# Designing a nanobody against an Arthrobacter DUF488 protein

The target was a DUF488 family protein from Arthrobacter: MAGIGGVTPSQLRLQRIYAEPDGGFRVLVDRLWPRGMSKARAELDEWFKDAAPSTELREWFGHRPERWEGFTRRYLQELENNDAVVDFAAQCAGRPETVLLFGARNEQENEAVVLRDYLLGRNLT

The starting nanobody, numbered sequentially along its chain: QVQLQESGGGLVQPGGSLRLSCAASGRFLRIKMASWFRQAPGKEREFVAVAAWGGSSTFYADSVQGRFTVSRDDAKNTVYLQMNSLKPEDTAVYYCAILVALESGRLRLYWGQGTQVTVSA

Predicted structure:
């Protein structure tokens, strides 16, 4: 079945923003602009920072692997209290493919992974 | 628990209209988003339309833009899909999906059982 706005897995893809653009509706989901990235190179359609982790949470996590489980739990709580995420999910449902762009080097343990799973309904209780 | 009841499907000639309804019932019902999907035989389920409560946002698939309209009646917790200028390619089982905020504040997605729409000359 589909995620929270009816979004399906084929409609959401993750990509590091430093990788070569290869289609889809391109959305940066980090709160801060990625170092060394120009607007021309990014080819963004949207910068959606309203659902990014709070500054406090981002700084606490610091991309430390041992904090990943705690980060995931706390970020999910922030997402559940954020109506902008619901509006974003509706937008994603209306597009063939949205690419969630992130800057982090760890492609498995970053905020975009949590956001994608949330939009797909994998963390709803 | 939340339950959804879909209605309004049926057989109609090309150019005709139908109005689908999706009525939600349950305790502490706070609808955040409603979507319509459809699935024709042998095809994958596809997006039709979505309305979000918080931003007054609506989006439609290109194939139905200008012909279909999502609306709602908050007093009845009911979402509608008005389908005008129907074509044979609109033939499908139509599903509503309603995103609800539970009493805890957590979100839960509920699906209707589907209603058949057939557009045939």
């Amino acid at each position: 079945m589909a995620g929270i706005g009816g979004v399906t897995p084929s409609q959401l893809r993750l990509q590091r923003i430093y990788a070569e653009p290869d289609g889809g509706f391109r959305v940066l989901v980090d709160r801060l602009w990625p170092r060394g990235m120009s607007k021309a190179r990014a080819e963004l359609d949207e910068w959606f920072k309203d659902a990014a982790p709070s500054t406090e949470l981002r700084e606490w996590f610091g991309h430390r692997p041992e904090r990943w489980e705690g980060f995931t739990r706390r970020y999910l709580q922030e997402l559940e209290n954020n109506d902008a995420v619901v509006d974003f999910a509706a937008q994603c449902a209306g597009r063939p493919e949205t690419v969630l762009l992130f800057g982090a080097r760890n492609e498995q343990e970053n905020e975009a992974v949590v956001l994608r799973d949330y939009l797909l309904g994998r963390n709803l209780t | 628990q939340v339950q959804l009841q879909e209605s309004g499907g049926g057989l109609v000639q090309p150019g005709g209209s139908l109005r689908l309804s999706c009525a939600a019932s349950g305790r502490f019902l706070r609808i955040k988003m409603a979507s319509w999907f459809r699935q024709a035989p042998g095809k994958e389920r596809e997006f039709v339309a979505v309305a979000a409560w918080g931003g007054s946002s609506t989006f439609y698939a290109d194939s139905v833009q200008g012909r279909f309209t999502v609306s709602r009646d908050d007093a009845k917790n009911t979402v509608y899909l008005q389908m005008n200028s129907l074509k044979p390619e609109d033939t499908a089982v139509y599903y509503c999906a309603i995103l609800v905020a539970l009493e805890s504040g957590r979100l839960r997605l509920y699906w209707g059982q589907g209603t058949q729409v057939t557009v045939s000359a």

All structures and outcomes here are a model's predictions, unconfirmed by experiment.

## Round 1: F59L and R108K

The nanobody's F59, in CDR2, rested against target A90 and Q91, while R108 in CDR3 had no lasting contact. Replacing both was predicted to destabilize the complex. The variant could not be placed reliably on the target, perhaps because leucine lacks the broad face of an aromatic ring.

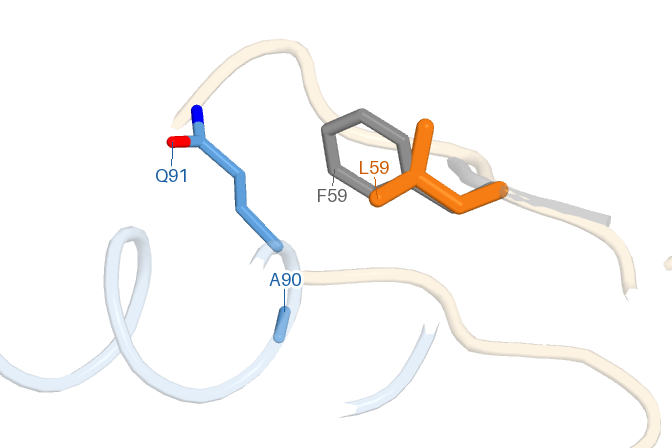
F59L beside target A90 and Q91, with the old side chain gray, the new one orange and target residues blue. Here and below, any dashes link polar atoms that lie close in one sampled model; only those that persist from model to model count as bonds in the text.

## Round 2: G55R and G105S

G55 in CDR2 made a backbone hydrogen bond to target D87, and G105 in CDR3 grazed target E80. Predicted stability was essentially unchanged, so the starting design remained the current lead. R55 kept the bond and added salt bridges to target D50 and D87, S105 stayed peripheral, and framework W111 lost target A2. The cost of ordering a flexible arginine may have offset the new bridges.

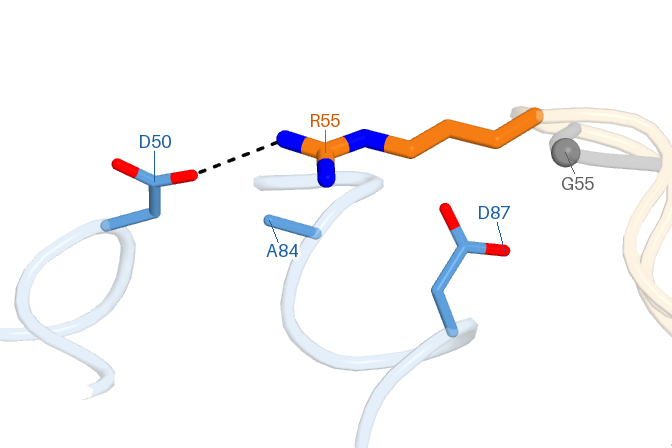
G55R with target D50, A84 and D87.

## Round 3: L109I

L109 in CDR3 brushed target A2 and G3. Isoleucine made no real difference to predicted stability and was not kept. It skimmed only target G3, and the nanobody's W111 again lost A2, in an apparently tolerant corner of the interface.

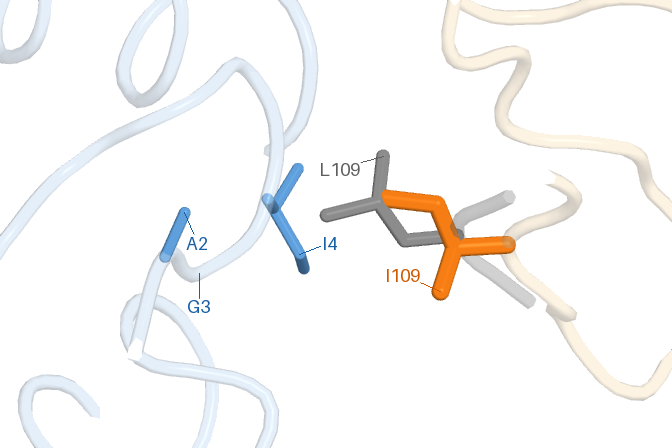
L109I near target A2, G3 and I4.

## Round 4: L107V

L107 in CDR3 lay loosely against target V86, Y118 and L124. Valine was predicted to stabilize the complex, and this variant became the current lead. V107 packed against target E80, while the nanobody's A52 and L109 settled onto target V86 and G3, respectively. The shorter side chain probably allowed a closer fit, although binder S35 gave up its hydrogen bond to target G5.

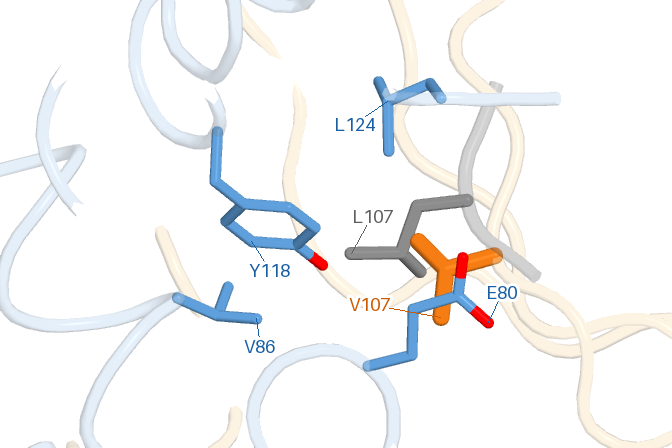
L107V among target E80, V86, Y118 and L124.

## Round 5: M33L and L102P

M33 in CDR1 reached across target I4, G5, V86, A89 and A90, whereas L102 in CDR3 had no regular partner. The pair was predicted to destabilize the complex. P102 stayed off the target, L33 retained only G5 and V86, and the nanobody's A52, L99 and L109 each lost a contact. Branched leucine may have fitted these surroundings less easily than flexible methionine.

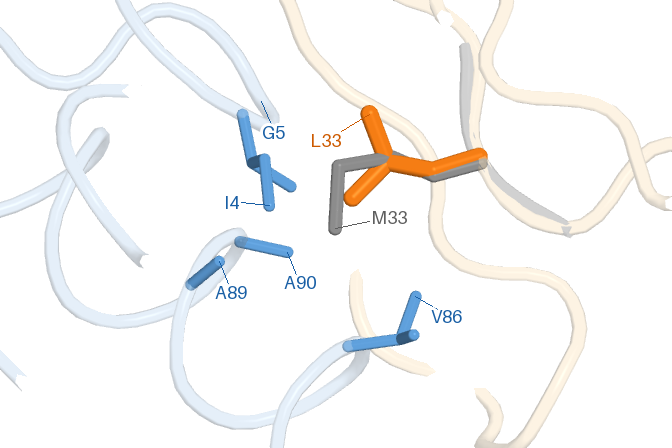
M33L with target I4, G5, V86, A89 and A90.

## Round 6: M33L and R106S

M33, on the same patch, was replaced alongside R106 in CDR3, which formed a salt bridge with target E80 and a hydrogen bond with T125. The prediction was a strongly destabilized complex, with no dependable binding arrangement. Disturbing two anchors at once may have been too much.

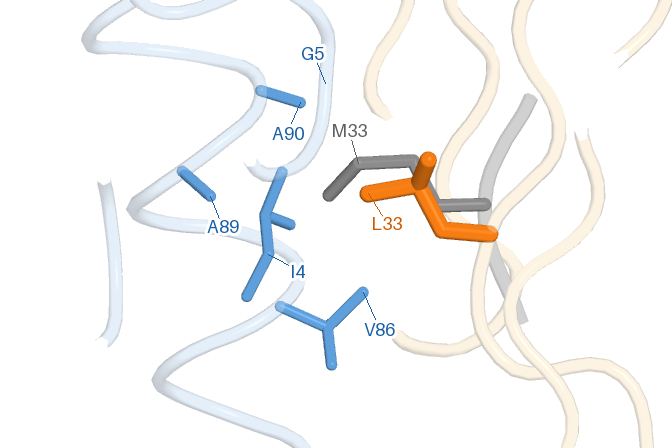
M33L beside target I4, G5, V86, A89 and A90.

## Round 7: V50A and R106S

V50 in CDR2 sat against target G5 and A90, and R106 still held target E80 and T125. Together, these replacements were predicted to stabilize the complex, giving a new lead. A50 only just reached target A90, S106 grazed E80, and the nanobody's K32 and M33 shed some packing. These losses do not explain the gain, but the salt bridge was evidently dispensable here.

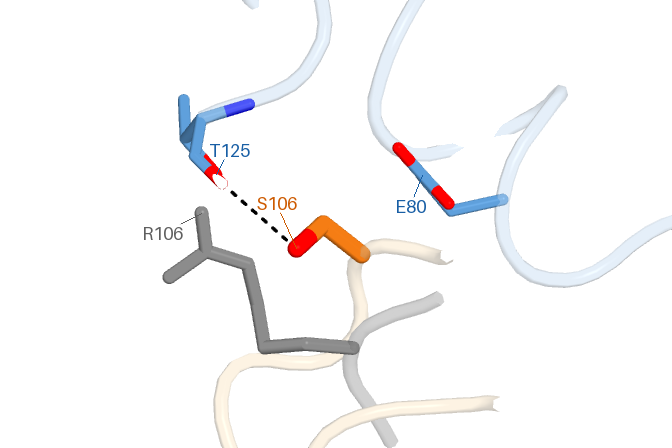
R106S with target E80 and T125.

## Round 8: S104H and G105K

In CDR3, S104 had no consistent contact and G105 lightly touched target E80. This combination was predicted to destabilize the complex severely and left its geometry uncertain. Larger side chains may have disturbed the loop's turn, despite the nearby acid available to lysine.

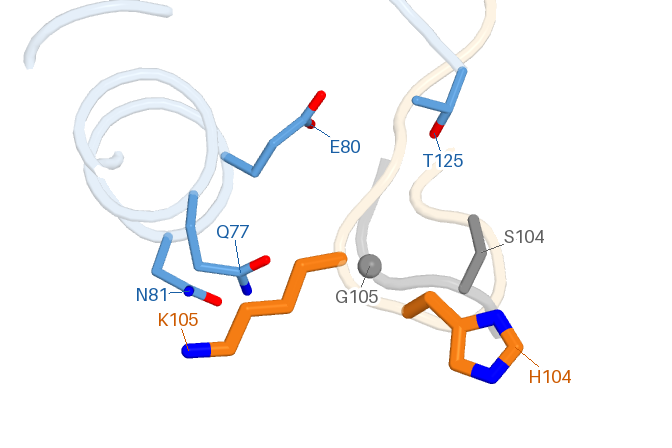
G105K and S104H, overlaid on the earlier design's pose, near target Q77, E80, N81 and T125.

## Round 9: G54N and F59T

Within CDR2, G54 skimmed target D83, and F59 covered target D87, A90 and Q91. A large predicted destabilization followed, and no convincing placement emerged. As in round 1, loss of the ring was a plausible cause, though a second replacement again clouded the attribution.

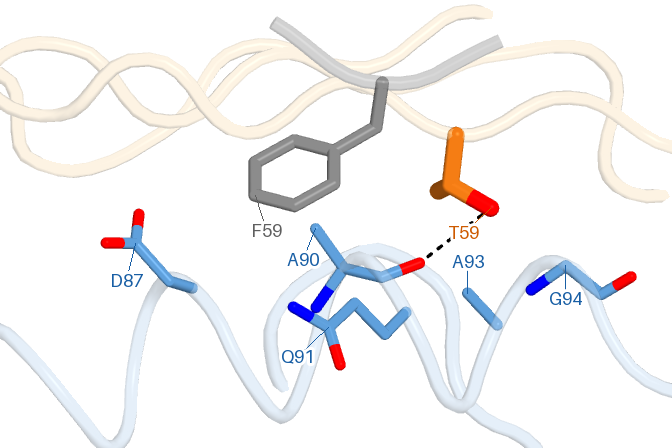
F59T with target D87, A90, Q91, A93 and G94.

## Round 10: M33L

In the current lead, M33 packed against just V86 and A90 of the target. Leucine was predicted to stabilize the complex and was carried forward. It preserved both contacts, and framework F37 gained target A93. This variant differed from that of round 6 only by V50A, suggesting that the smaller residue at binder position 50 made room for leucine to fit.

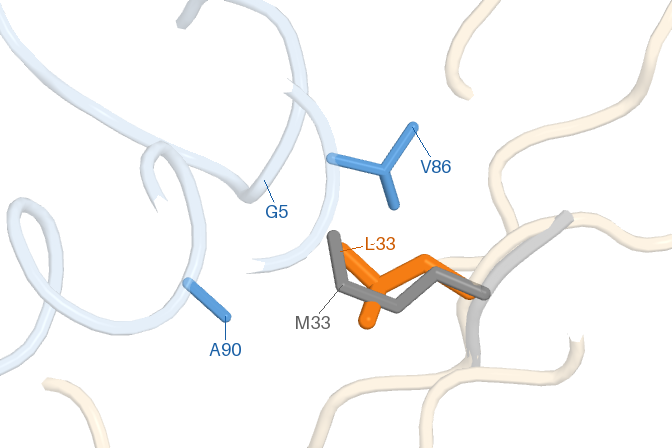
M33L against target G5, V86 and A90.

## Round 11: V107K

V107 made glancing contact with target I4, E80 and Y118. Lysine was predicted to destabilize the complex greatly. It nevertheless formed a salt bridge and hydrogen bonds with target E80 and packed against V86. Bringing a charge into these partly nonpolar surroundings may have cost more than the bonds repaid.

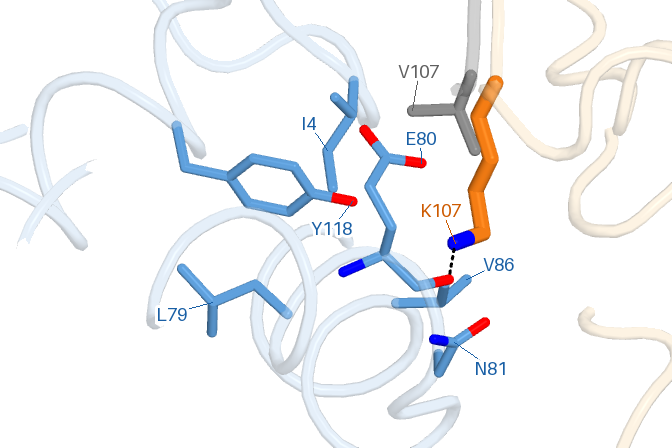
V107K among target I4, L79, E80, N81, V86 and Y118.

## Round 12: F59E

F59 still lay across target D87, A90 and Q91. With glutamate there, the complex was predicted to be far less stable, and the nanobody had no well-defined position. This single replacement implicated position 59 directly: it removed the ring and probably set a negative charge against target D87.

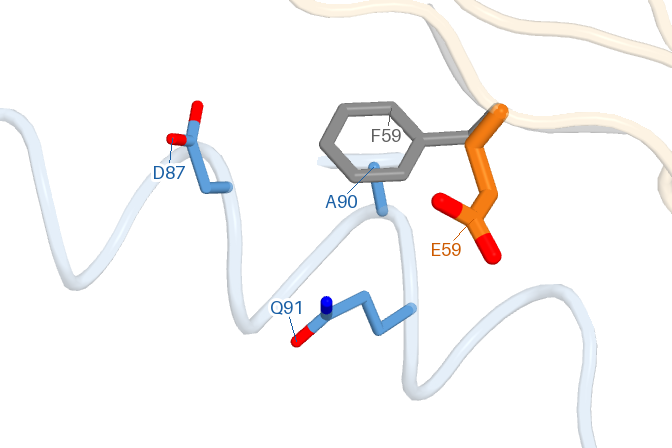
F59E, overlaid on the earlier design's pose, with target D87, A90 and Q91.

## Round 13: G54S and L102P

G54 sat at the edge of target D83, while L102 had no persistent contact. The two replacements were predicted to stabilize the complex, and both entered the current lead. S54 packed against and hydrogen-bonded to target D83. The nanobody's S57 gained a bond to target D87, and its S106 bonded to target E80 and packed against L124. Serine's hydroxyl suits an acidic partner, but P102, though still off the target, may also have helped by stiffening CDR3.

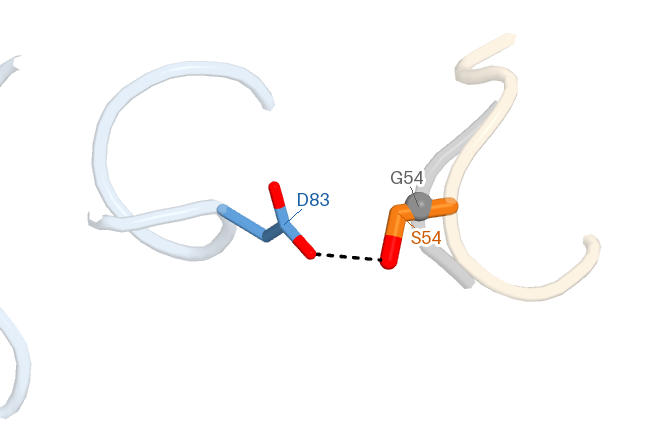
G54S beside target D83.

## Round 14: A52F and S106T

A52 in CDR2 grazed target D87. S106 hydrogen-bonded to target E80 and the T125 backbone and rested on L124. Changing both was predicted to destabilize the complex sharply, leaving no trustworthy arrangement. Either the bulky ring or threonine's extra methyl could have crowded the interface.

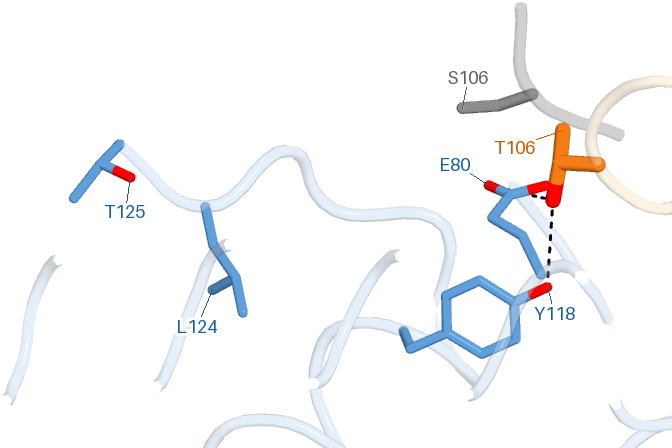
S106T with target E80, Y118, L124 and T125.

## Round 15: S54I and G105K

S54 held its hydrogen bond to target D83, and G105 now brushed target T125. Predicted stability fell steeply with this pair. I54 still touched target D83 but could not bond to it, and K105 scarcely reached target E80. The missing hydroxyl may have mattered, though G105K had also featured in round 8's decline.

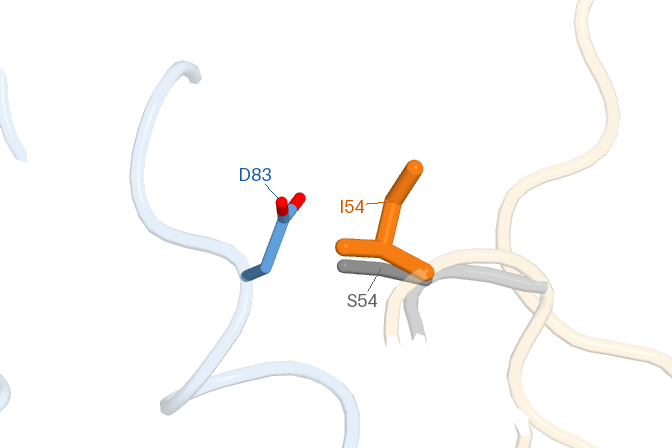
S54I next to target D83.

## Round 16: S106L

S106 linked target E80, L124 and T125. On its own, leucine was predicted to destabilize the complex. It kept only packing against target E80 and lost both hydrogen bonds, suggesting that this site preferred a polar donor.

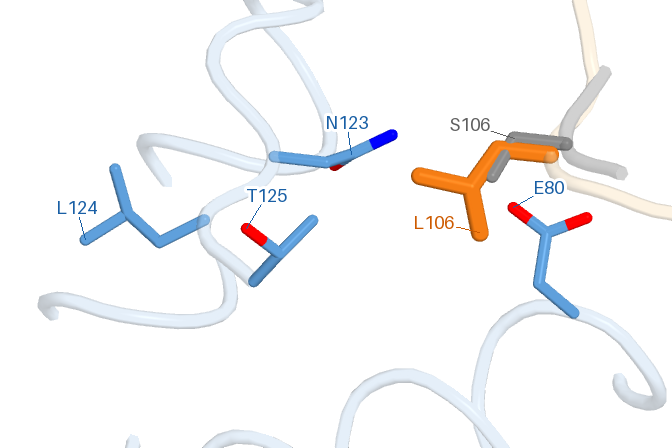
S106L with target E80, N123, L124 and T125.

## Round 17: S106D and L109W

S106 had the same partners, and L109 lightly touched target G3 and G6. These replacements were predicted to destabilize the complex heavily, and no reliable placement was found. Aspartate may have repelled target E80, or tryptophan may have been too large beside the glycine-rich loop.

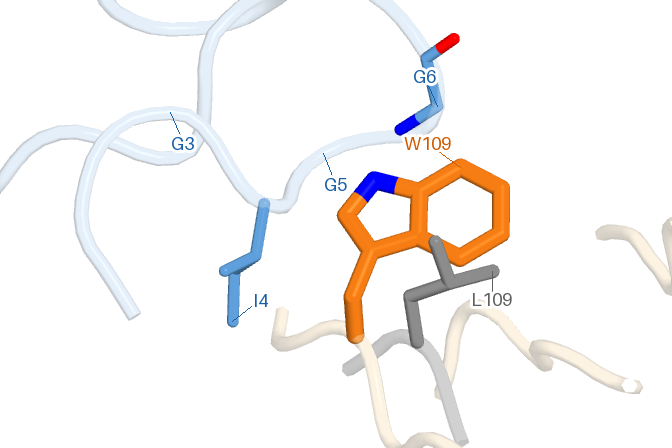
L109W near target G3, I4, G5 and G6.

## What this target wants from a binder

The best design came from round 13 and carried M33L, V50A, G54S, L102P, R106S and L107V. Its complex was confidently modelled and predicted to be far more stable than the starting one.

Its sequence: QVQLQESGGGLVQPGGSLRLSCAASGRFLRIKLASWFRQAPGKEREFVAAAAWSGSSTFYADSVQGRFTVSRDDAKNTVYLQMNSLKPEDTAVYYCAILVAPESGSVRLYWGQGTQVTVSA

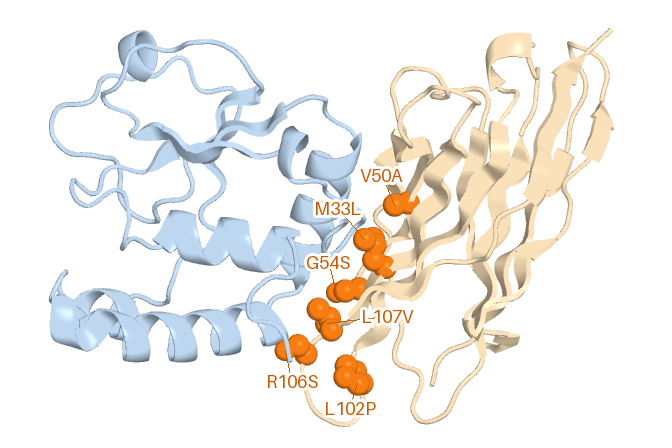
The final complex, with the target pale blue, the nanobody pale orange and side chains that differ from the start as orange spheres.

The predictions favor nonpolar side chains over the target's helical patch at V86, A90, A93 and G94, and over its N-terminal loop. The nanobody's L33, F37, F47 and L99 supplied these, with L33 favored only alongside a small A50. F59 covered target D87, A90 and Q91, and every variant lacking that ring fared worse.

Along the target's acidic edge, the predictions favor mostly small hydrogen-bond donors: binder S54 for D83, S57 for D87, and S106 for E80 and the T125 backbone. Binder K32 provided a salt bridge to D83, and compact V107 bonded to E80 through its backbone.

Extra positive charge brought no predicted benefit, with arginine at binder position 55 roughly neutral and lysine at 107 strongly unfavorable. The predictions also argue against an acid at 59 or leucine at 106 and, less certainly because these came in paired replacements, against an acid at 106 or bulk at 52, 54, 105 and 109.